Student: The target is a leucine-rich repeat-containing N-terminal plant-type domain-containing protein from Salix, possibly just one domain of it.

Target: MCSRVSDNNLNGTVPEFIGRWTQLQKLGLCATGLQGPIPRAIFLLENLTDLRISDTPGPEFPLPKVPNKMKYLVLRNINLNGTIPKEAWNVETTLDLTFNKLVGGLPSNKIRRKFTFLSGNLLTGTVAESFIQSNQYL

Starting minibinder: GPVMVFLPAVGPDEYLVAALTADDSPVVRYIRVRADGDDPVVLRSVERPRPSDDPWDFDFEEALRLLR

This is the structural model for those sequences.
């Protein structure tokens, strides 16, 4: 979708002013021509239910605490590092953290979310049976 | 609720944004914004019918043409 812009010489950083729109419920960053750092203020937008950021080159950063109303969190190929914070596992419908540099293990508790995508990371450890039984997709 | 999608940068400190005031809004507003420091400045905007009911579906090439 975003790659339909024919001139990839357009460069810019993700603007900090996004964090000022505190009433936002859905935010998408079509990253062709945009680069990080991803403003941390985005993760303070308490009304977000839908956040989609993909293919945004930039410095590595840990995934901050996720707002508690989040239903769809897609953070694909944006150079996330560190472990997955516990609040991210509470995302209601879709958690997609594919193609990052996330480390650590998976939670042992039951998760009722419909879609979980974690491939292309550095996750380790034993997958608990209760986690497998509660997830439709790994 | 309010929806915003940031499109690829259109120049230094300039952005094209597709915005809905609500999920069921009949129109999308395409906005060309310049970031002078921390404050956004709207340079131009235009409203168009939405291509579909999908809040992530916009006609980005039309928006670029209209906001040049």
């Amino acid at each position: 979708m975003c790659s339909r812009v024919s001139d990839n010489n357009l460069n810019g950083t993700v603007p900090e002013f996004i964090g000022r729109w505190t009433q936002l419920q859905k935010l998408g960053l079509c990253a062709t021509g945009l680069q990080g750092p991803i403003p941390r203020a985005i993760f303070l937008l308490e009304n977000l239910t839908d956040l989609r950021i993909s293919d945004t080159p930039g410095p590595e950063f840990p995934l901050p605490k996720v707002p508690n109303k989040m239903k769809y969190l897609v953070l694909r190929n944006i150079n996330l590092n560190g472990t997955i914070p516990k609040e991210a596992w509470n995302v209601e419908t879709t958690l997609d953290l594919t193609f990052n540099k996330l480390v650590g293990g998976l939670p042992s508790n039951k998760i009722r979310r419909k879609f979980t995508f974690l491939s292309g990371n550095l996750l380790t450890g034993t997958v608990a049976e209760s986690f497998i039984q509660s997830n439709q997709y790994l | 609720g309010p929806v915003m999608v940031f499109l690829p940068a259109v120049g230094p400190d300039e952005y094209l944004v597709a915005a809905l005031t609500a999920d069921d809004s009949p129109v999308v507003r395409y906005i060309r914004v310049r970031a002078d420091g921390d404050d956004p400045v709207v340079l131009r905007s235009v409203e168009r019918p939405r291509p579909s009911d999908d809040p992530w579906d916009f006609d980005f090439e039309e928006a670029l043409r209209l906001l040049r």

How does this design sit?

Tutor: The structures and all shifts in binding are computed, not measured. The binder's first strand makes backbone hydrogen bonds along the target from Gln25 to Cys30, with binder Met4 and Phe6 against hydrophobic side chains. Binder Tyr15, Val33, Ala35 and Pro40 surround the target's helical Phe17. Binder Asp23 and Asp39 form salt bridges with target Lys26 and Arg20, respectively, while binder Trp56 lies across the target's strands.

Student: What happens to the mutant with Tyr15Leu and Asp23Asn?

Tutor: It is a far poorer predicted binder, with no reliable placement. Tyr15, on strand 2, normally touches target Pro15, Phe17 and Leu34 and hydrogen-bonds to the backbone of target Thr13. Leucine lacks that hydroxyl, and asparagine lacks the charge for the loop's salt bridge. Either loss could matter. The start remains the incumbent, the best design so far, on which each mutant is built.

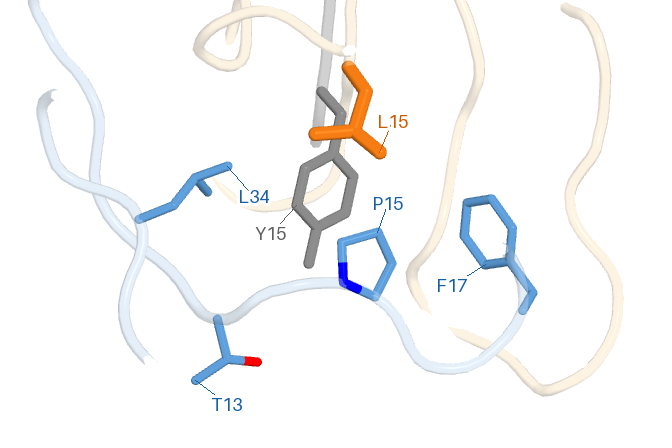
Tyr15Leu is shown with the old side chain gray, the new one orange, and target Thr13, Pro15, Phe17 and Leu34 blue. Each close-up shows one of several predicted models, with close polar atoms joined by dashes; some don't hold up in repeat predictions, and the text doesn't count them.

Student: And Glu61His?

Tutor: Predicted binding is about the same, so the incumbent stays. This helix glutamate only grazes target Arg4, and histidine finds no lasting contact.

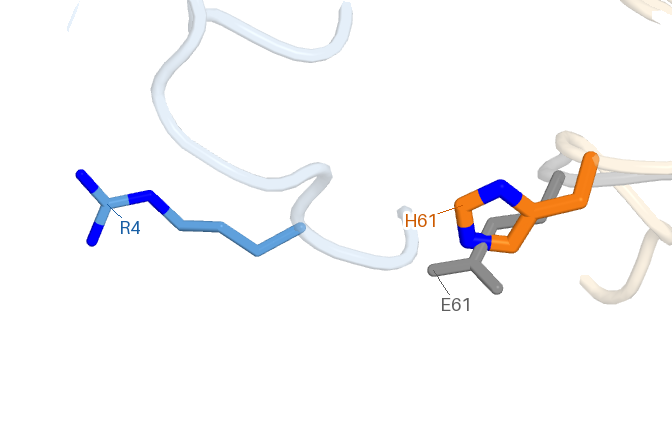
Glu61His appears beside target Arg4.

Student: What about Met4Gln with Tyr15Trp?

Tutor: That mutant is far less likely to bind, by the model, and has no dependable pose. Glutamine brings a polar amide where methionine meets target Trp21 and Leu24, while tryptophan trades tyrosine's hydroxyl for bulk. Their effects cannot be separated, and neither is kept.

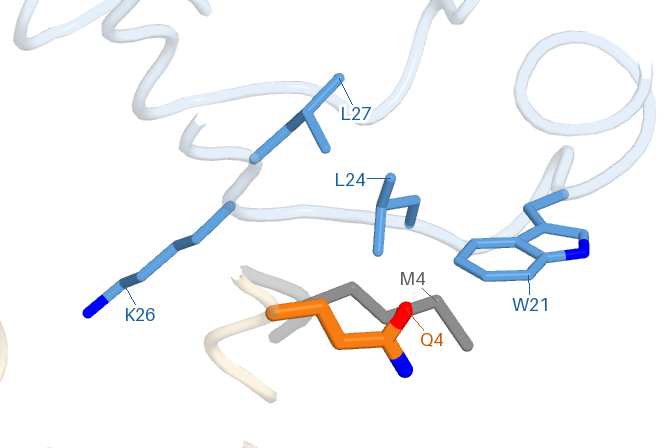
Met4Gln is shown with target Trp21, Leu24, Lys26 and Leu27.

Student: And Met4Gln with Phe6Tyr?

Tutor: It is a much poorer predicted binder and is dropped. Phe6 nestles among target Pro15, Phe17, Ile18, Trp21, Leu27 and Leu29, whereas tyrosine keeps only target Cys30. Gln4 touches just target Lys26, and the strand pairing is lost. Added polarity plausibly suits this greasy surface badly.

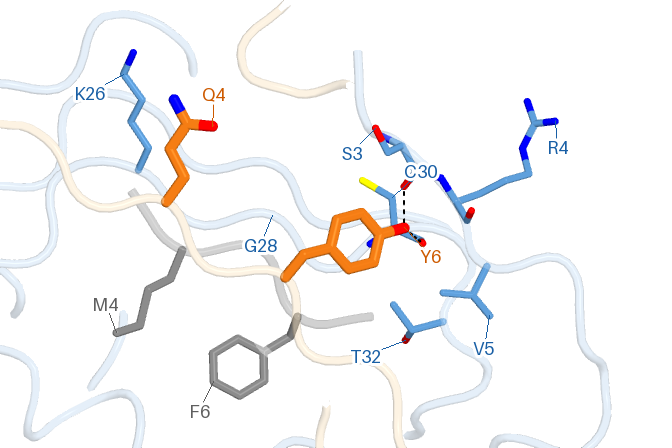
Phe6Tyr and Met4Gln appear with target residues including Lys26, Gly28 and Cys30.

Student: How about Val5Ser with Phe6Gly?

Tutor: Binding is far less likely, by the model, so the incumbent stands. No convincing pose emerges. The changes remove both the valine resting on target Gly28 and the buried ring, and flexible glycine may also loosen the strand.

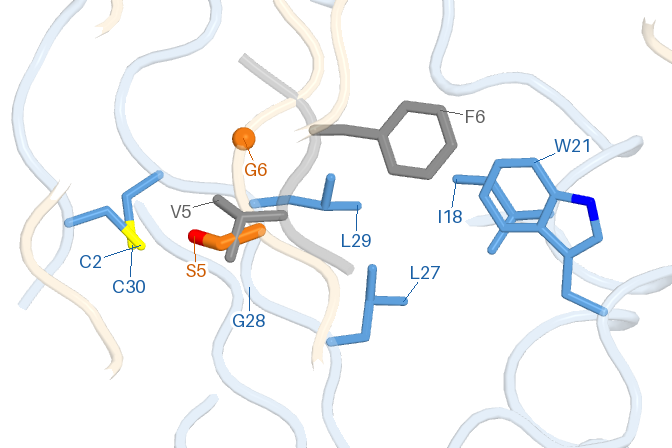
Phe6Gly and Val5Ser are drawn with target residues including Ile18, Trp21 and Gly28.

Student: What do Val27Thr and Asp39His do?

Tutor: They give a better predicted binder, which becomes the incumbent. Position 27, on strand 3, has no steady target contact either way. On strand 4, histidine replaces the salt bridge to target Arg20 with a hydrogen bond. These contacts do not explain the gain, and neither change can take sole credit.

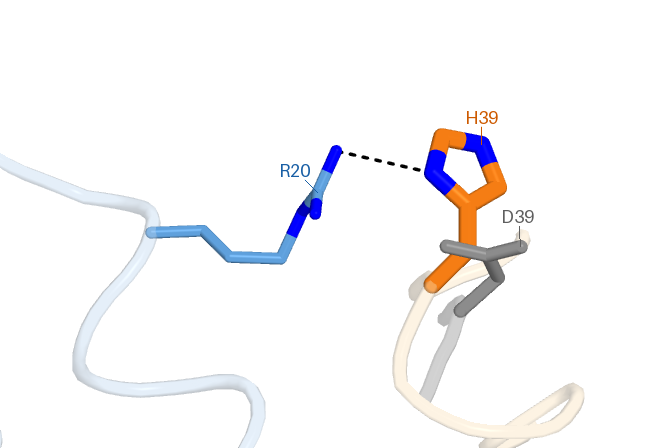
Asp39His appears beside target Arg20.

Student: And Pro8Trp with Tyr15Ile?

Tutor: This mutant is about as likely to bind, by the model, and is not kept. Trp8, on strand 1, adds target Val5 to proline's contact with target Thr32, while Ile15 retains only target Phe17. The pose shifts, and gains may offset losses.

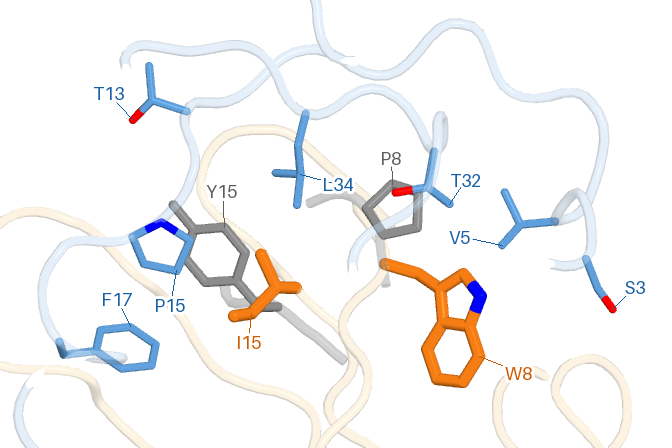
Tyr15Ile and Pro8Trp are shown with target residues including Val5, Phe17 and Thr32.

Student: What about Tyr15Lys with Glu61Gln?

Tutor: The result is a far poorer predicted binder, and it is discarded. Lysine loses all of tyrosine's contacts, and binder Val33 leaves target Phe17. Position 61 has no steady contact before or after, so Tyr15Lys is the likelier cause.

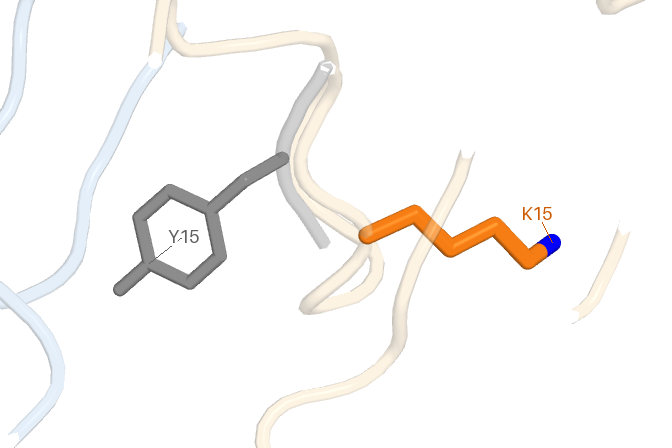
Tyr15Lys is shown with the old binder laid onto the new pose and no target residue near enough to draw.

Student: And Phe6Lys alone?

Tutor: By the model, it is far less likely to bind, and it has no trustworthy pose. Putting a charge into the ring's hydrophobic pocket is probably costly. Phe6 stays.

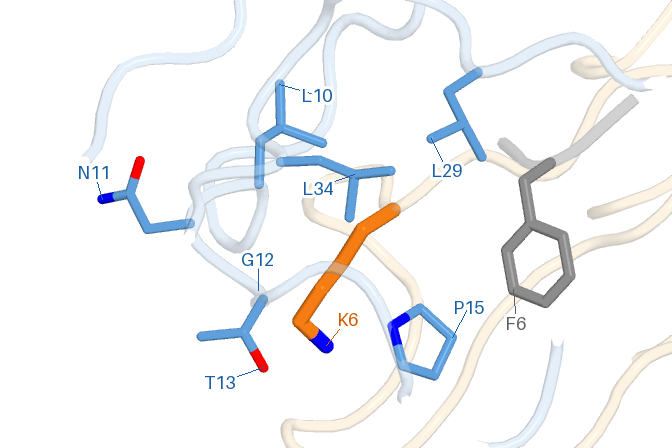
Phe6Lys is laid onto the earlier pose, near target residues including Pro15, Leu29 and Leu34.

Student: How do Val5Ile and Glu61Tyr fare?

Tutor: Predicted binding hardly moves, and neither is retained. Isoleucine only brushes target Gly28, where valine rests, and position 61 still has no steady partner.

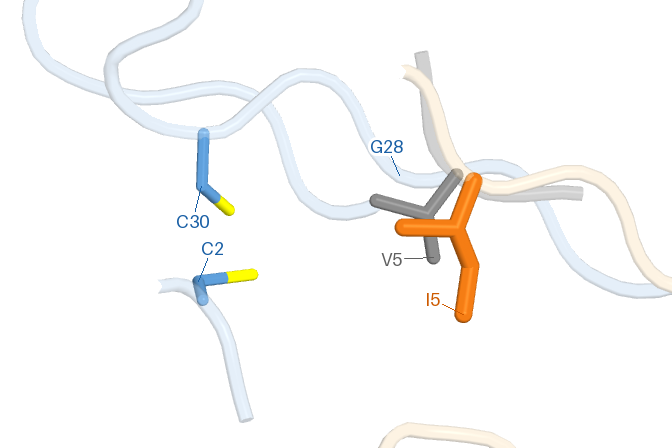
Val5Ile appears with target Cys2, Gly28 and Cys30.

Student: What about Met4Ser?

Tutor: It is a much poorer predicted binder, so Met4 stays. Serine preserves the backbone bonds to target Lys26 and Gly28 but loses the packing against target Trp21 and Leu24. Binder Pro2 also leaves that leucine. Strand pairing alone seems insufficient.

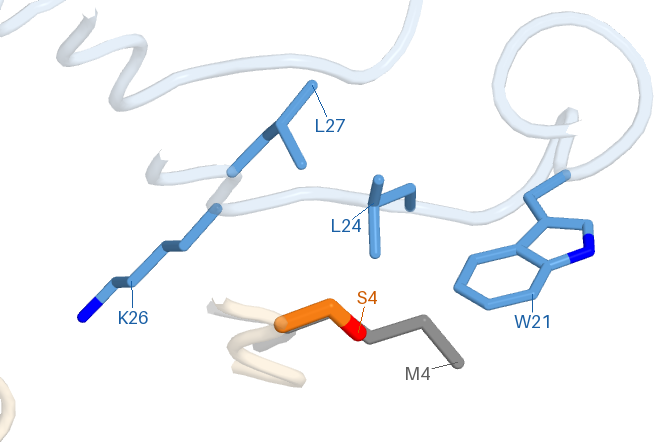
Met4Ser is drawn with target Trp21, Leu24, Lys26 and Leu27.

Student: And Phe60Leu with Glu61Asn?

Tutor: The model puts it about level with the incumbent, which stays. Neither helix position holds a steady contact beforehand. Leu60 now reaches target Ser6, without evident benefit.

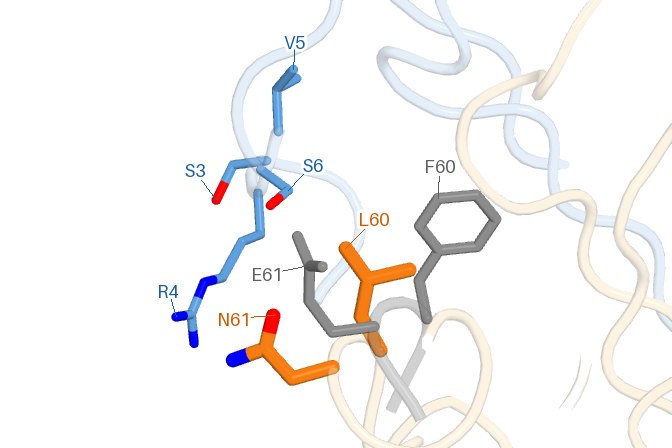
Phe60Leu and Glu61Asn appear with target Ser3, Arg4, Val5 and Ser6.

Student: What does Arg68Lys do?

Tutor: Predicted binding is essentially unchanged, and it is not adopted. The terminal side chain remains positive and without a lasting target contact.

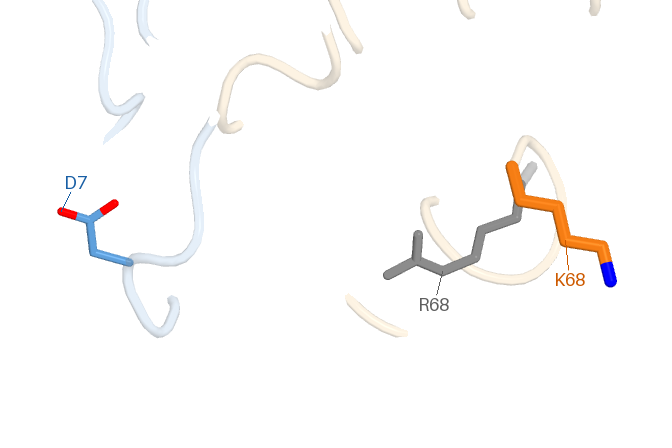
Arg68Lys is shown with target Asp7.

Student: And Met4Glu with Arg68Tyr?

Tutor: That mutant is far less likely to bind, by the model, and is dropped. It cannot be placed reliably. Since Arg68 has no steady contact, suspicion falls on the charge introduced beside target Trp21 and Leu24.

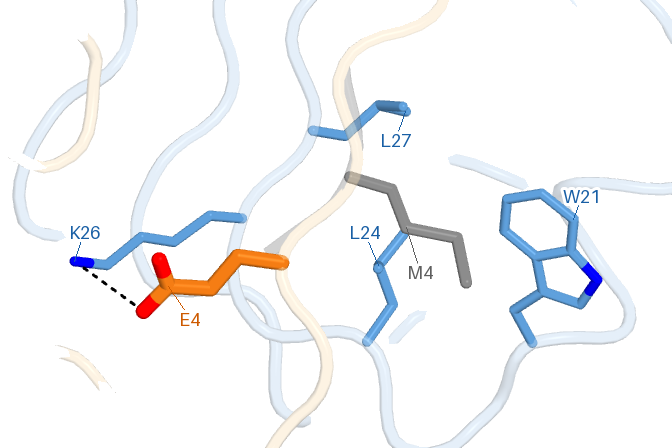
Met4Glu appears with target Trp21, Leu24, Lys26 and Leu27.

Student: How about Val33Ala?

Tutor: It is a comparable predicted binder, so valine stays on strand 3. Binder positions 33 and 35 lose target Phe17, while binder Asp38 gains a salt bridge to target Arg20, perhaps compensating.

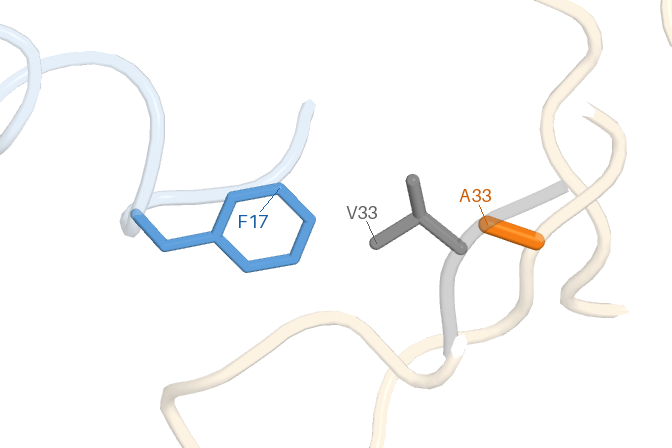
Val33Ala is drawn beside target Phe17.

Student: And Met4Asp with Asp54Thr?

Tutor: This is a far poorer predicted binder, lacking a dependable pose, and is set aside. The binder's loop residue Asp54 only skims target Met1, so replacing methionine's hydrophobic reach with a short, charged side chain probably matters more.

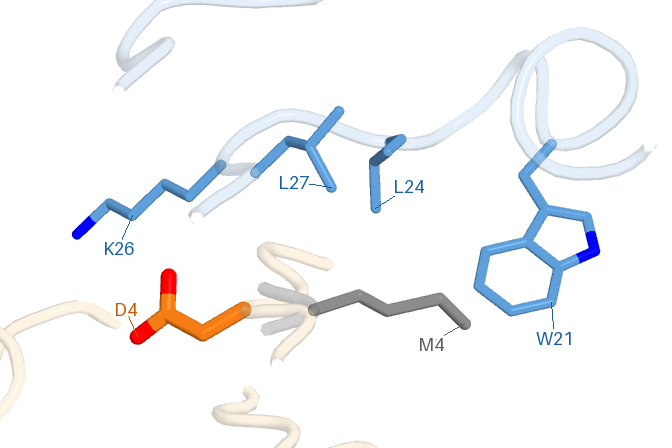
Met4Asp is shown with target Trp21, Leu24, Lys26 and Leu27.

Student: What about His39Arg with Phe60His?

Tutor: It is more likely to bind, by the model, and becomes the incumbent. Arg39 gives up histidine's hydrogen bond and merely grazes target Arg20, which gains a salt bridge with binder Asp38. Position 60 has no steady contact either way. That bridge may help, but it also appears with Val33Ala without a net gain, so the cause is uncertain.

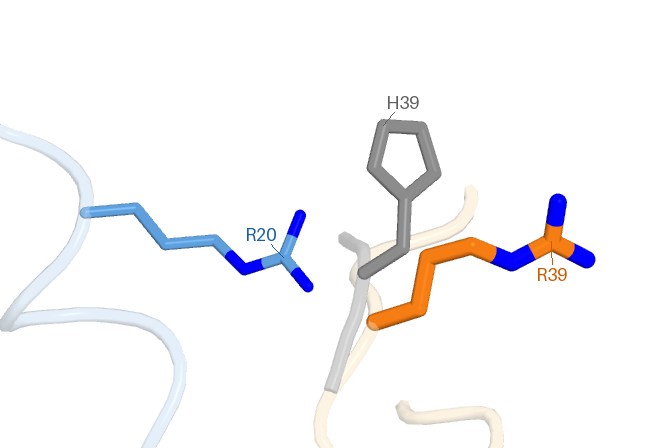
His39Arg appears beside target Arg20.

Student: And Pro8Arg?

Tutor: It makes a better predicted binder and is kept. Proline only brushes target Ala31 and Thr32, whereas arginine hydrogen-bonds to the backbone of target Ser3 and lies against target Cys30. The pose shifts too, with binder Val3 replacing Pro2 in pairing with target Gln25. Both the new contacts and the removal of proline's backbone constraint may contribute.

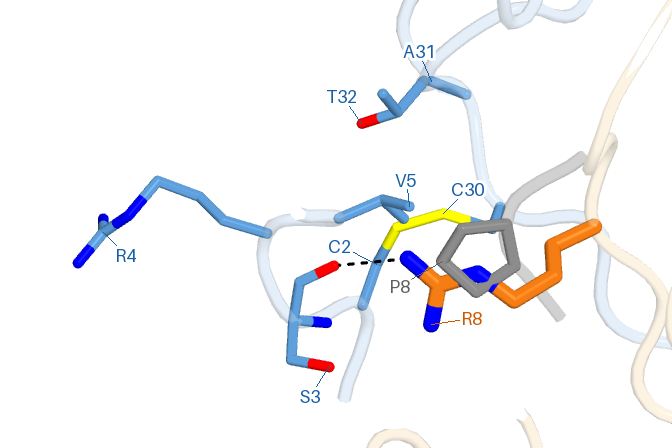
Pro8Arg is drawn with target residues including Ser3, Cys30, Ala31 and Thr32.

Student: Which design comes out best overall?

Tutor: That one, a far better predicted binder than the start, with a confidently modelled interface. It carries Pro8Arg, Val27Thr, Asp39Arg and Phe60His.

Final design: GPVMVFLRAVGPDEYLVAALTADDSPTVRYIRVRADGDRPVVLRSVERPRPSDDPWDFDHEEALRLLR

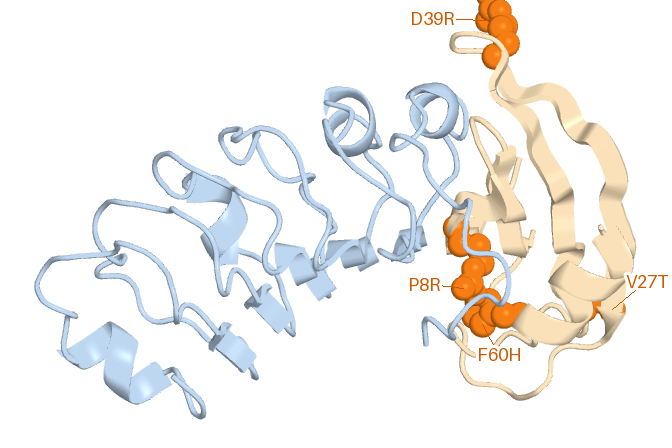
The whole final complex shows the target pale blue, the binder pale orange, and side chains differing from the start as orange spheres.

Student: So what does this target want from a binder?

Tutor: The predictions favor a strand paired along target Gln25 to Cys30, with hydrophobic side chains covering two target patches: Trp21 and Leu24, and the pocket around Pro15, Phe17, Ile18 and Leu29. Binder Met4 and Phe6 fill these roles initially. In the final pose the strand slides by one residue, and binder Val5 and Leu7 take over, so the preference probably belongs to the sites.

On the binder, the predictions also favor arginine over proline at position 8, and keeping Tyr15 against target Phe17, although isoleucine is tolerated there alongside Pro8Trp. Binder Trp56 and Asp23 retain their packing and salt bridge, but neither is tested alone, and positions 60, 61 and 68 seem permissive. Above all, the predictions favor avoiding polar, charged or tiny side chains over the two hydrophobic patches.